# Substitutions in an antibody Fv against a bacterial DUF4911 domain-containing protein

The starting design is an antibody Fv modelled against a bacterial DUF4911 domain-containing protein. Its heavy chain lies along the target's N-terminal stretch, while its light chain mainly covers neighbouring strands.

Target: MSTMSYFEEPLYTPGNNGLADKSGEPTVVEVIVSNFFSNHQVYLQFSSNGECRSLHLTKDQAKELAEALSIASRSIAYDNTDVPNEGE

Starting design: VH: QVQLVQSGGGLVQPGGSLRVSCAASGFSLNDGVTDWVRQAPGKGFEWVGRSRRGIDGDTTEYAASVRGRFTISRHTSEDLLYLELNTVKTEDTAVYFCARGAPPPDERGKYDRDFGIWGQGTMVTVSS VL: DIQMTQSPSSVSASVGDRVIITCRASQGVIPFLAWYQQKPGRAPRLLIYDASNLQSGVPSRFSGRGSGTEFTLTINSLQPEDFATYYCQQYYSRRYTFGGGTKVEIK

Predicted complex (target, then binder):
């Protein structure tokens, strides 16, 4: 099995209102599993404007990050993507 | 038997338009990422762009050399990928390949980043 | 974009020779590097992925080495079917780039 990418989604910088600012170029975030020296490795890669940066995750770090994201997702009732009304 | 079968191509004048097709056999294009790569006569390869299905629909990415001129799209069957070349230039003359990682990864957006599967190539000639 | 510089551009060799092809990246690509073989009029064939892993069905006389910016493909004991052009490709960046190719010709 060769290098595999998971997730692969464009994510956006938060704007001044705290919501995603989709006017700028997104950062593509990927979770990568690579077969390196016959051992699988996990990377978290950020790609924007032709540049990319990879961070290595141990198995435990990958597990902990996944749990944190799961907790964060359950901590919100819904996506709030509306622009706040005046007088907020 | 997994394979990518290409069609289309041919001769086009500068400024014109042309479409190249790529059909998946033995697997679904909806699983993973499929790229376009070109090879000018007697030269090496240049990545052109890619298509995949994301959470909010299909996403595409393009090389700077073709952005704004080329369009990658999927047909209603999702097993047919198109590359539309518009406003073509003589430097677009090449054999165009569709390519992807070997299927199947599981359905959670997984894909190989190397090219284990290639179409047979389609020649596009831009000549005045 | 990450530039991939491949050397030599061509090599003349005899059956049984050991052939070494080098690929240099303008910045580190971890081991996210593949090697392909292409014969005239044909699509490329994946030989090596992640710098050193042999693709299924590829003869063991092919091997890859390297990480970071320096990579090599070695063909031990060249066979008649190995006369072809070889390309490296990085997939560290989403904007994939390829080496210029190394043509292996019969002496």

Numbering is sequential along each chain. Heavy-chain CDR-H3 pairs backbone to backbone with target T3 and S5. Heavy-chain R52 and R113 and light-chain R94 form salt bridges in the target's acidic patch of E8, E9 and E30, and light-chain CDR-L1 rests on target I32, F36 and Y43.

All structures are computed rather than measured, and each effect reflects a prediction of how well the interface forms. Every mutant is built on and compared with the baseline, the best design up to that point.

## Light-chain D50->G and N53->P

This CDR-L2 pair is predicted to be tolerated. Light-chain D50 and N53 hydrogen-bond to the backbone of target N35, and D50 also to target T3. Neither replacement keeps a steady contact, so these bonds appear dispensable. The baseline stays.

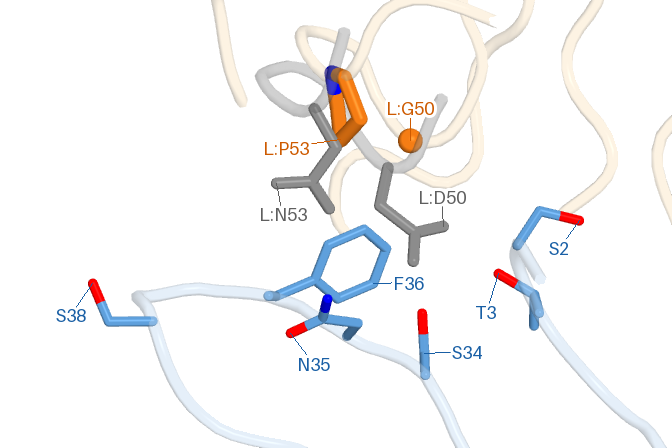
Light-chain D50->G and N53->P near target T3 and N35, with old side chains gray, new ones orange and target residues blue. In every panel, a dashed line is a polar contact in that particular model; only those that persist from model to model count as bonds in the text.

## Heavy-chain G54->S and R113->N, light-chain Y91->K

Together these are predicted to be severely damaging. Heavy-chain R113 makes a salt bridge with target E30 and a hydrogen bond to Q45, whereas the other two positions only graze the target. The mutant has no reliable pose and is dropped. Losing the charge facing E30 is a plausible cause, but is not isolated.

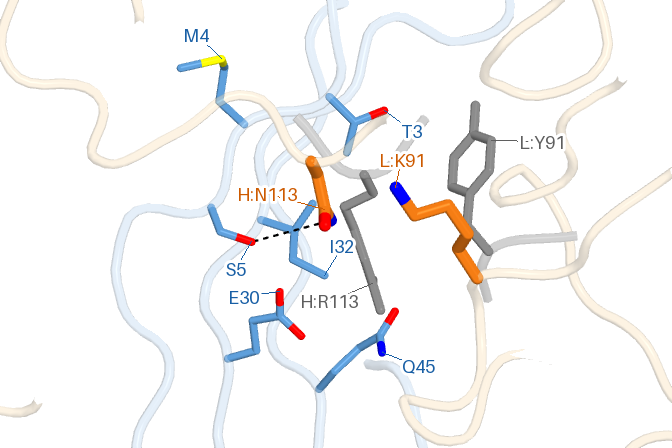
Heavy-chain R113->N and light-chain Y91->K near target T3, E30 and Q45.

## Heavy-chain K110->E and D112->E, light-chain Y49->L

The prediction is that all three together are tolerated. In CDR-H3, E110 still packs on target Y6 and pairs with the S5 backbone, and E112 keeps the hydrogen bond to target S2. Light-chain L49, in the framework, retains target S2 but loses M1. A positive charge at heavy-chain 110 seems unnecessary. The baseline is unchanged.

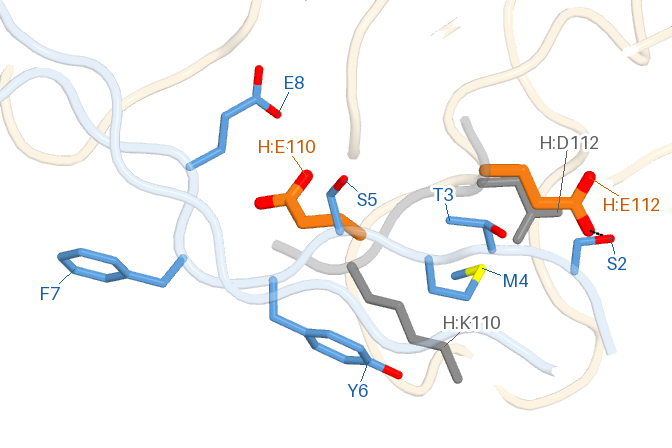
Heavy-chain K110->E and D112->E beside target S2, M4, S5 and Y6.

## Light-chain Y91->H and R94->V

Severe damage is predicted for this CDR-L3 pair, which is discarded. Light-chain R94 lies across target V28 and S47 and forms salt bridges with E8 and E30, which valine cannot do. No dependable pose emerges. The change at light-chain Y91, marginally in contact with target T3, may also contribute.

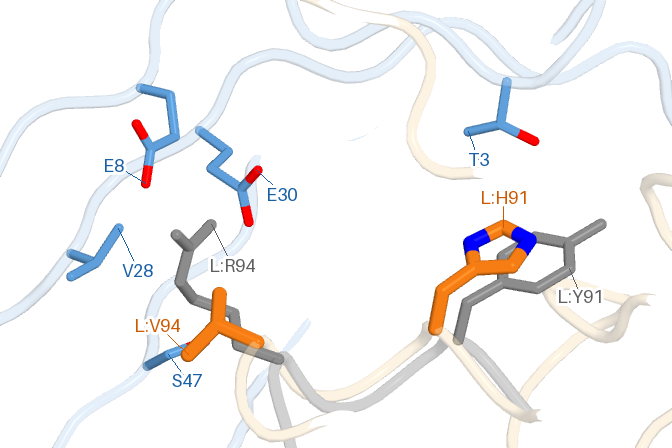
Light-chain Y91->H and R94->V near target T3, E8, V28 and E30.

## Heavy-chain R108->G and G109->A

These CDR-H3 substitutions are predicted to be advantageous, and the mutant becomes the baseline. Heavy-chain 108 only skims target Y6 before and after, but A109 packs on target M4 and Y6, where glycine made little contact. Heavy-chain K110 also settles against target S5. The added methyl may suit this hydrophobic spot, though removing the arginine could matter too.

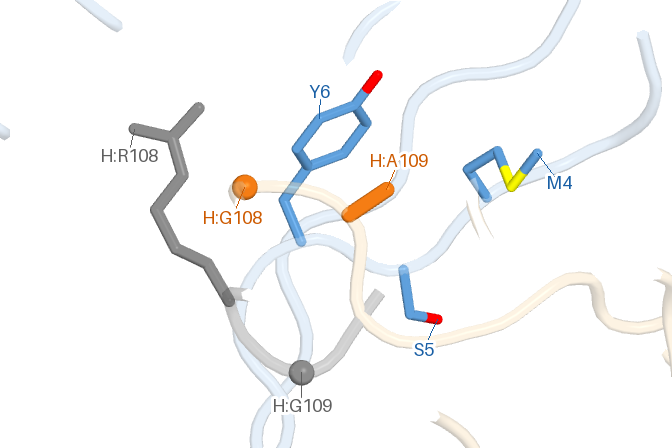
Heavy-chain R108->G and G109->A by target M4, S5 and Y6, with the old binder laid onto the new pose.

## Heavy-chain I55->L and P105->A

This mutant is predicted to be tolerated, leaving the baseline in place. In CDR-H2, L55 keeps isoleucine's packing and backbone hydrogen bond with target E9. In CDR-H3, A105 loses proline's contact with target M4, but neighbouring P104 takes it up, perhaps compensating.

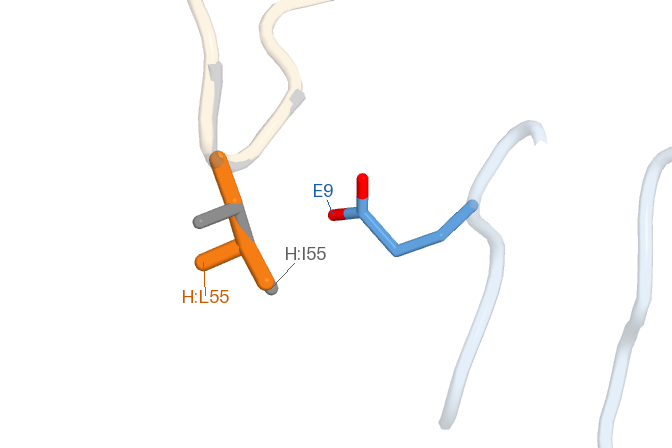
Heavy-chain I55->L beside target E9.

## Heavy-chain R113->S, light-chain Y49->F

The pair is predicted to be highly damaging and is not kept. Serine cannot reproduce heavy-chain R113's salt bridge to target E30, and phenylalanine lacks the hydroxyl for light-chain Y49's bond to the target M1 backbone. The pose becomes uncertain. Since leucine at light-chain 49 was tolerated, the arginine is the likelier cause.

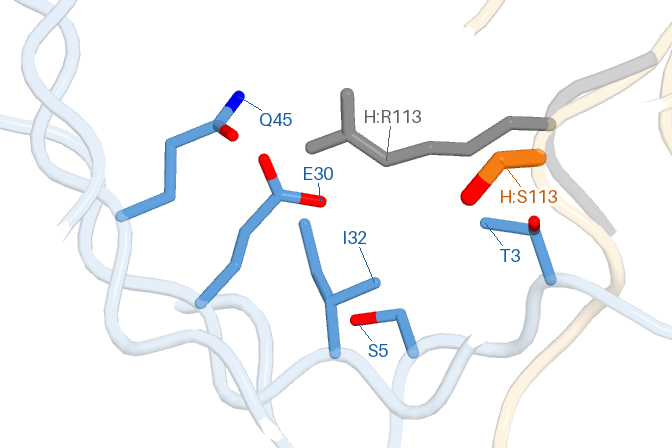
Heavy-chain R113->S near target S5, E30, I32 and Q45.

## Light-chain Y92->K and R95->E

The modelled effect of these CDR-L3 substitutions is damaging, so the baseline stands. Light-chain K92 keeps the backbone bond to target Q45 and packing on C52, but loses tyrosine's contact with S54. Light-chain E95 gives up arginine's contact with target G50. CDR-L1 also loses packing on target Y43 and S34, suggesting a wider loosening.

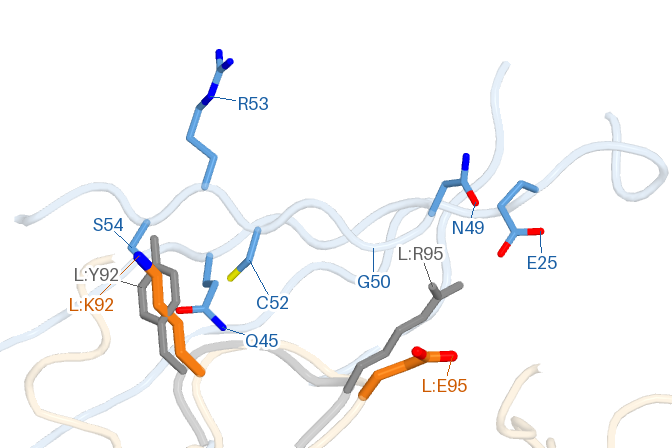
Light-chain Y92->K and R95->E near target Q45, G50, C52 and S54.

## Heavy-chain G108->A, light-chain Y92->R and R94->L

This combination is predicted to be severely damaging and is set aside. Heavy-chain 108 hardly meets the target, but the light-chain changes remove the ring on target C52 and S54 and the charge between target E8 and E30. The mutant cannot be placed with confidence. Leucine, like valine, probably cannot satisfy those carboxylates.

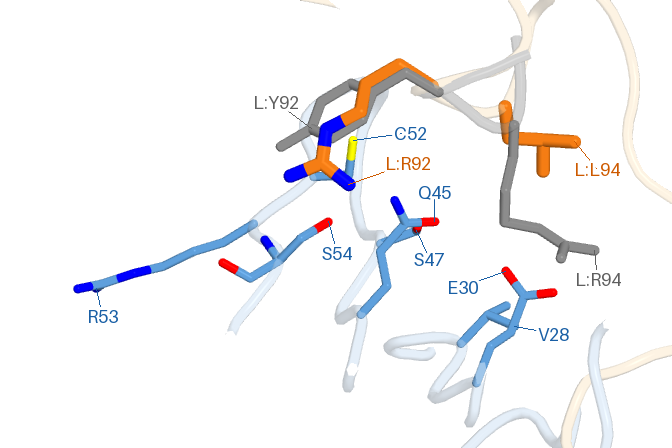
Light-chain Y92->R and R94->L near target E30, C52 and S54, with the mutant laid onto the baseline pose.

## Heavy-chain R52->K and G54->P

Changing these CDR-H2 residues is predicted to be damaging. Heavy-chain R52 packs against target E8 and forms a salt bridge with it, while G54 brushes target E9. Lysine keeps the charge with less reach, and proline may distort the loop, but without a reliable pose the cause stays open. Neither is retained.

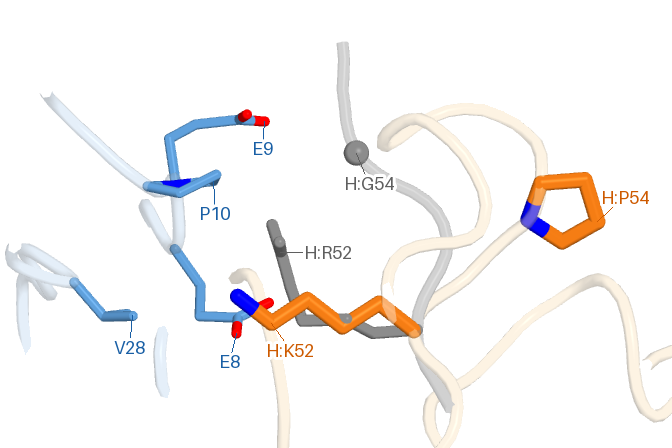
Heavy-chain R52->K and G54->P near target E8 and E9, with the mutant laid onto the baseline pose.

## Heavy-chain Y111->F and D112->E

Both CDR-H3 changes together are predicted to be tolerated, and the baseline carries on. Heavy-chain F111 loses the hydrogen bond to target E30 but keeps backbone pairing with S5 and packing on S5 and E8, so the hydroxyl appears optional. Heavy-chain E112 contacts target S2 and M4 as aspartate does.

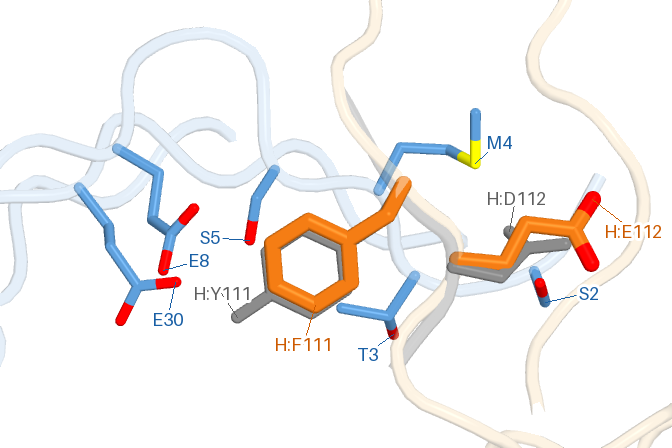
Heavy-chain Y111->F and D112->E near target S2, M4, S5 and E30.

## Heavy-chain K110->I and R113->K

An advantageous effect is predicted for this CDR-H3 pair, which enters the baseline. Heavy-chain I110 keeps lysine's contacts with target S5, Y6 and F7, and a hydrophobic side chain may suit those rings better. Heavy-chain K113 loses bonds to target S5 and Q45 but preserves the E30 salt bridge, unlike asparagine or serine, suggesting that charge is what counts. Heavy-chain T59 gains packing on target P10. Neither substitution can be credited alone.

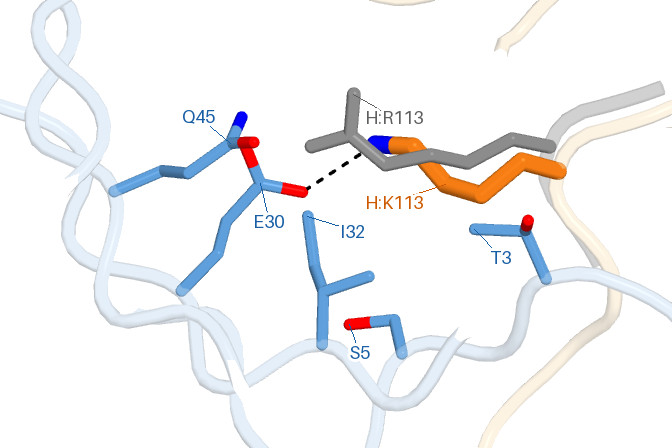
Heavy-chain R113->K near target T3, S5, E30 and Q45.

## Heavy-chain I55->H and P104->I, light-chain R95->Y

These three are predicted to be damaging and are not adopted. Heavy-chain H55 still hydrogen-bonds to target E9 but no longer packs on it, and heavy-chain R52 shifts its salt bridge from target E9 to E8. Heavy-chain I104 and light-chain Y95 keep their respective contacts with target M4 and G50. Disturbance around CDR-H2 is one possible explanation.

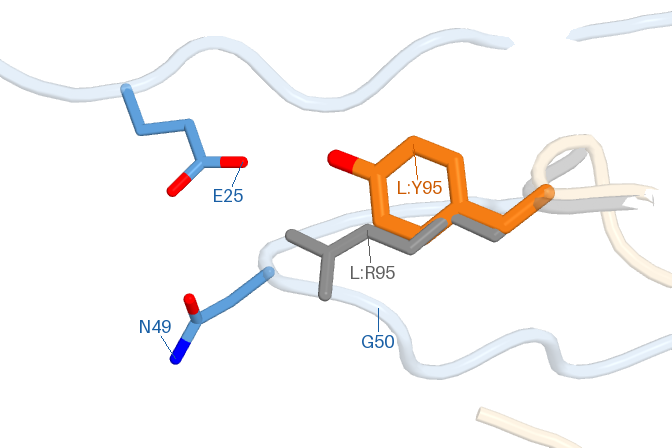
Light-chain R95->Y near target E25, N49 and G50.

## Heavy-chain D112->I, light-chain Y49->H and S52->A

The set is predicted to be advantageous and forms the new baseline. Heavy-chain I112 trades a hydrogen bond to target S2 for packing there, while staying on M4. Light-chain H49 keeps target S2 but loses M1. In CDR-L2, A52 packs on target F37, where serine had no steady contact, and light-chain I30 picks up target F36. Extra nonpolar contact plausibly accounts for the joint gain.

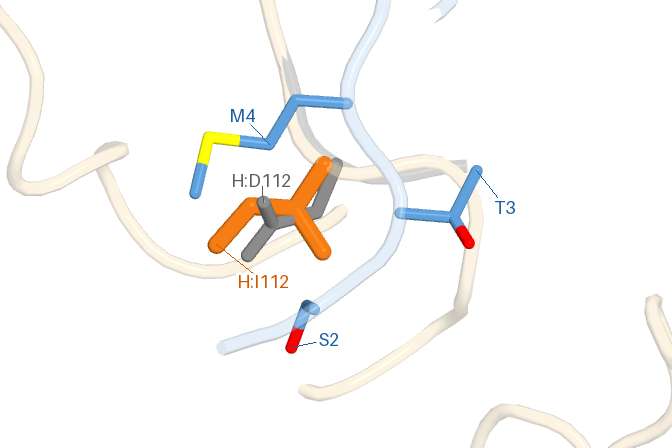
Heavy-chain D112->I beside target S2, T3 and M4.

## Heavy-chain R52->Y, light-chain Y92->R

This mutant is predicted to be damaging, and the baseline holds. Heavy-chain Y52 packs on target E8 and P10 but loses the E9 salt bridge and the bond to the E8 backbone. Light-chain R92 gains a backbone bond to target Q45 but leaves C52 and S54. Either loss could be responsible.

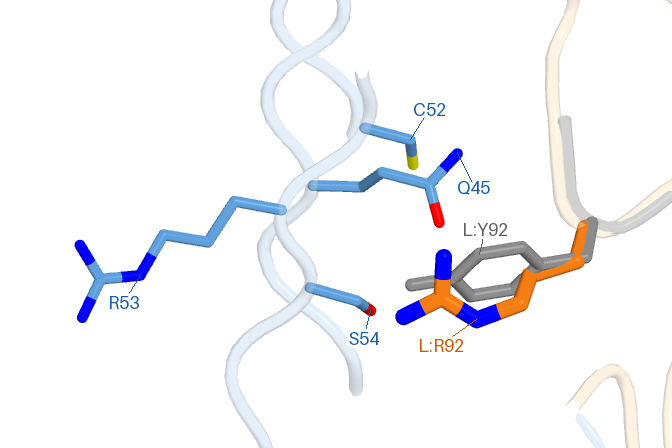
Light-chain Y92->R near target Q45, C52, R53 and S54.

## Light-chain I30->V and R94->S

Prediction marks this pair as severely damaging, and it is dropped. In CDR-L1, the shorter V30 keeps target F36 but loses Y43. In CDR-L3, S94 has no steady contact, forfeiting the salt bridges to target E8 and E30 and packing on V28 and S47. Every mutant lacking this arginine fares far worse, which implicates it, although each carries other changes.

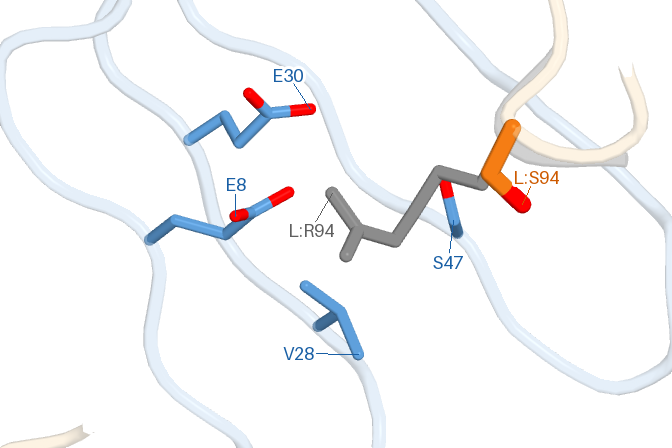
Light-chain R94->S near target E8, V28, E30 and S47.

## Heavy-chain Y111->F, light-chain N53->G

The two are predicted to be tolerated, with no change of baseline. Heavy-chain F111 loses a hydrogen bond, now to target E8, while keeping its packing and backbone pairing. Light-chain G53 gives up only glancing contact with target N35 and S38. Both polar groups again look dispensable.

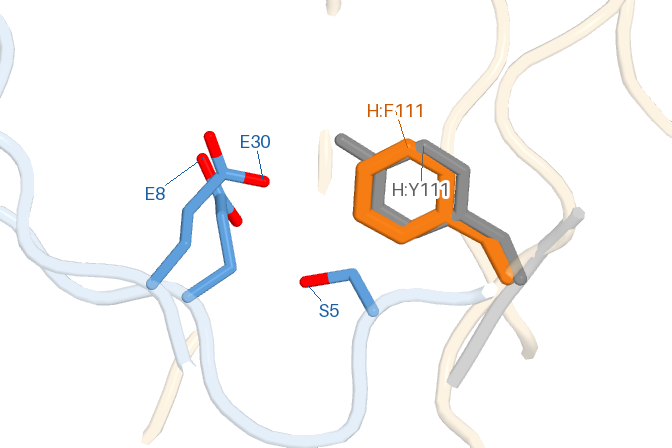
Heavy-chain Y111->F near target S5, E8 and E30.

## The resulting design

The best design carries heavy-chain R108->G, G109->A, K110->I, D112->I and R113->K, with light-chain Y49->H and S52->A. It is predicted to be far better than the start, with moderate confidence in the modelled interface.

Final design: VH: QVQLVQSGGGLVQPGGSLRVSCAASGFSLNDGVTDWVRQAPGKGFEWVGRSRRGIDGDTTEYAASVRGRFTISRHTSEDLLYLELNTVKTEDTAVYFCARGAPPPDEGAIYIKDFGIWGQGTMVTVSS VL: DIQMTQSPSSVSASVGDRVIITCRASQGVIPFLAWYQQKPGRAPRLLIHDAANLQSGVPSRFSGRGSGTEFTLTINSLQPEDFATYYCQQYYSRRYTFGGGTKVEIK

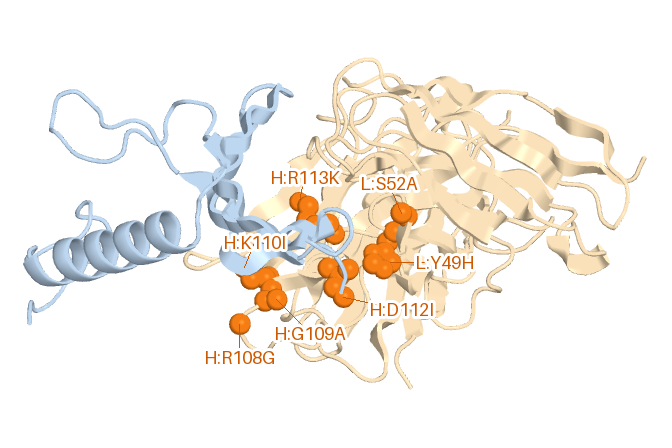
The final complex, target pale blue and binder pale orange, with side chains that differ from the start as orange spheres.

## What this target wants from a binder

The predictions favor positive charge facing target E8, E9 and E30: arginine at light-chain 94 and heavy-chain 52, and lysine or arginine at heavy-chain 113. They favor CDR-H3 backbone pairing with target T3 and S5, with nonpolar side chains at heavy-chain 109, 110 and 112 against M4, Y6 and F7, and an aromatic ring at heavy-chain 111. On the light chain, they favor tyrosine at 92 against target C52 and S54, and nonpolar residues at 30 and 52 against F36, Y43 and F37.

Since all substitutions were made in groups, these preferences are inferences. The predictions argue against neutral residues at light-chain 94 or heavy-chain 113 and basic ones at light-chain 92, and suggest caution in replacing heavy-chain R52 or G54, or light-chain Y91.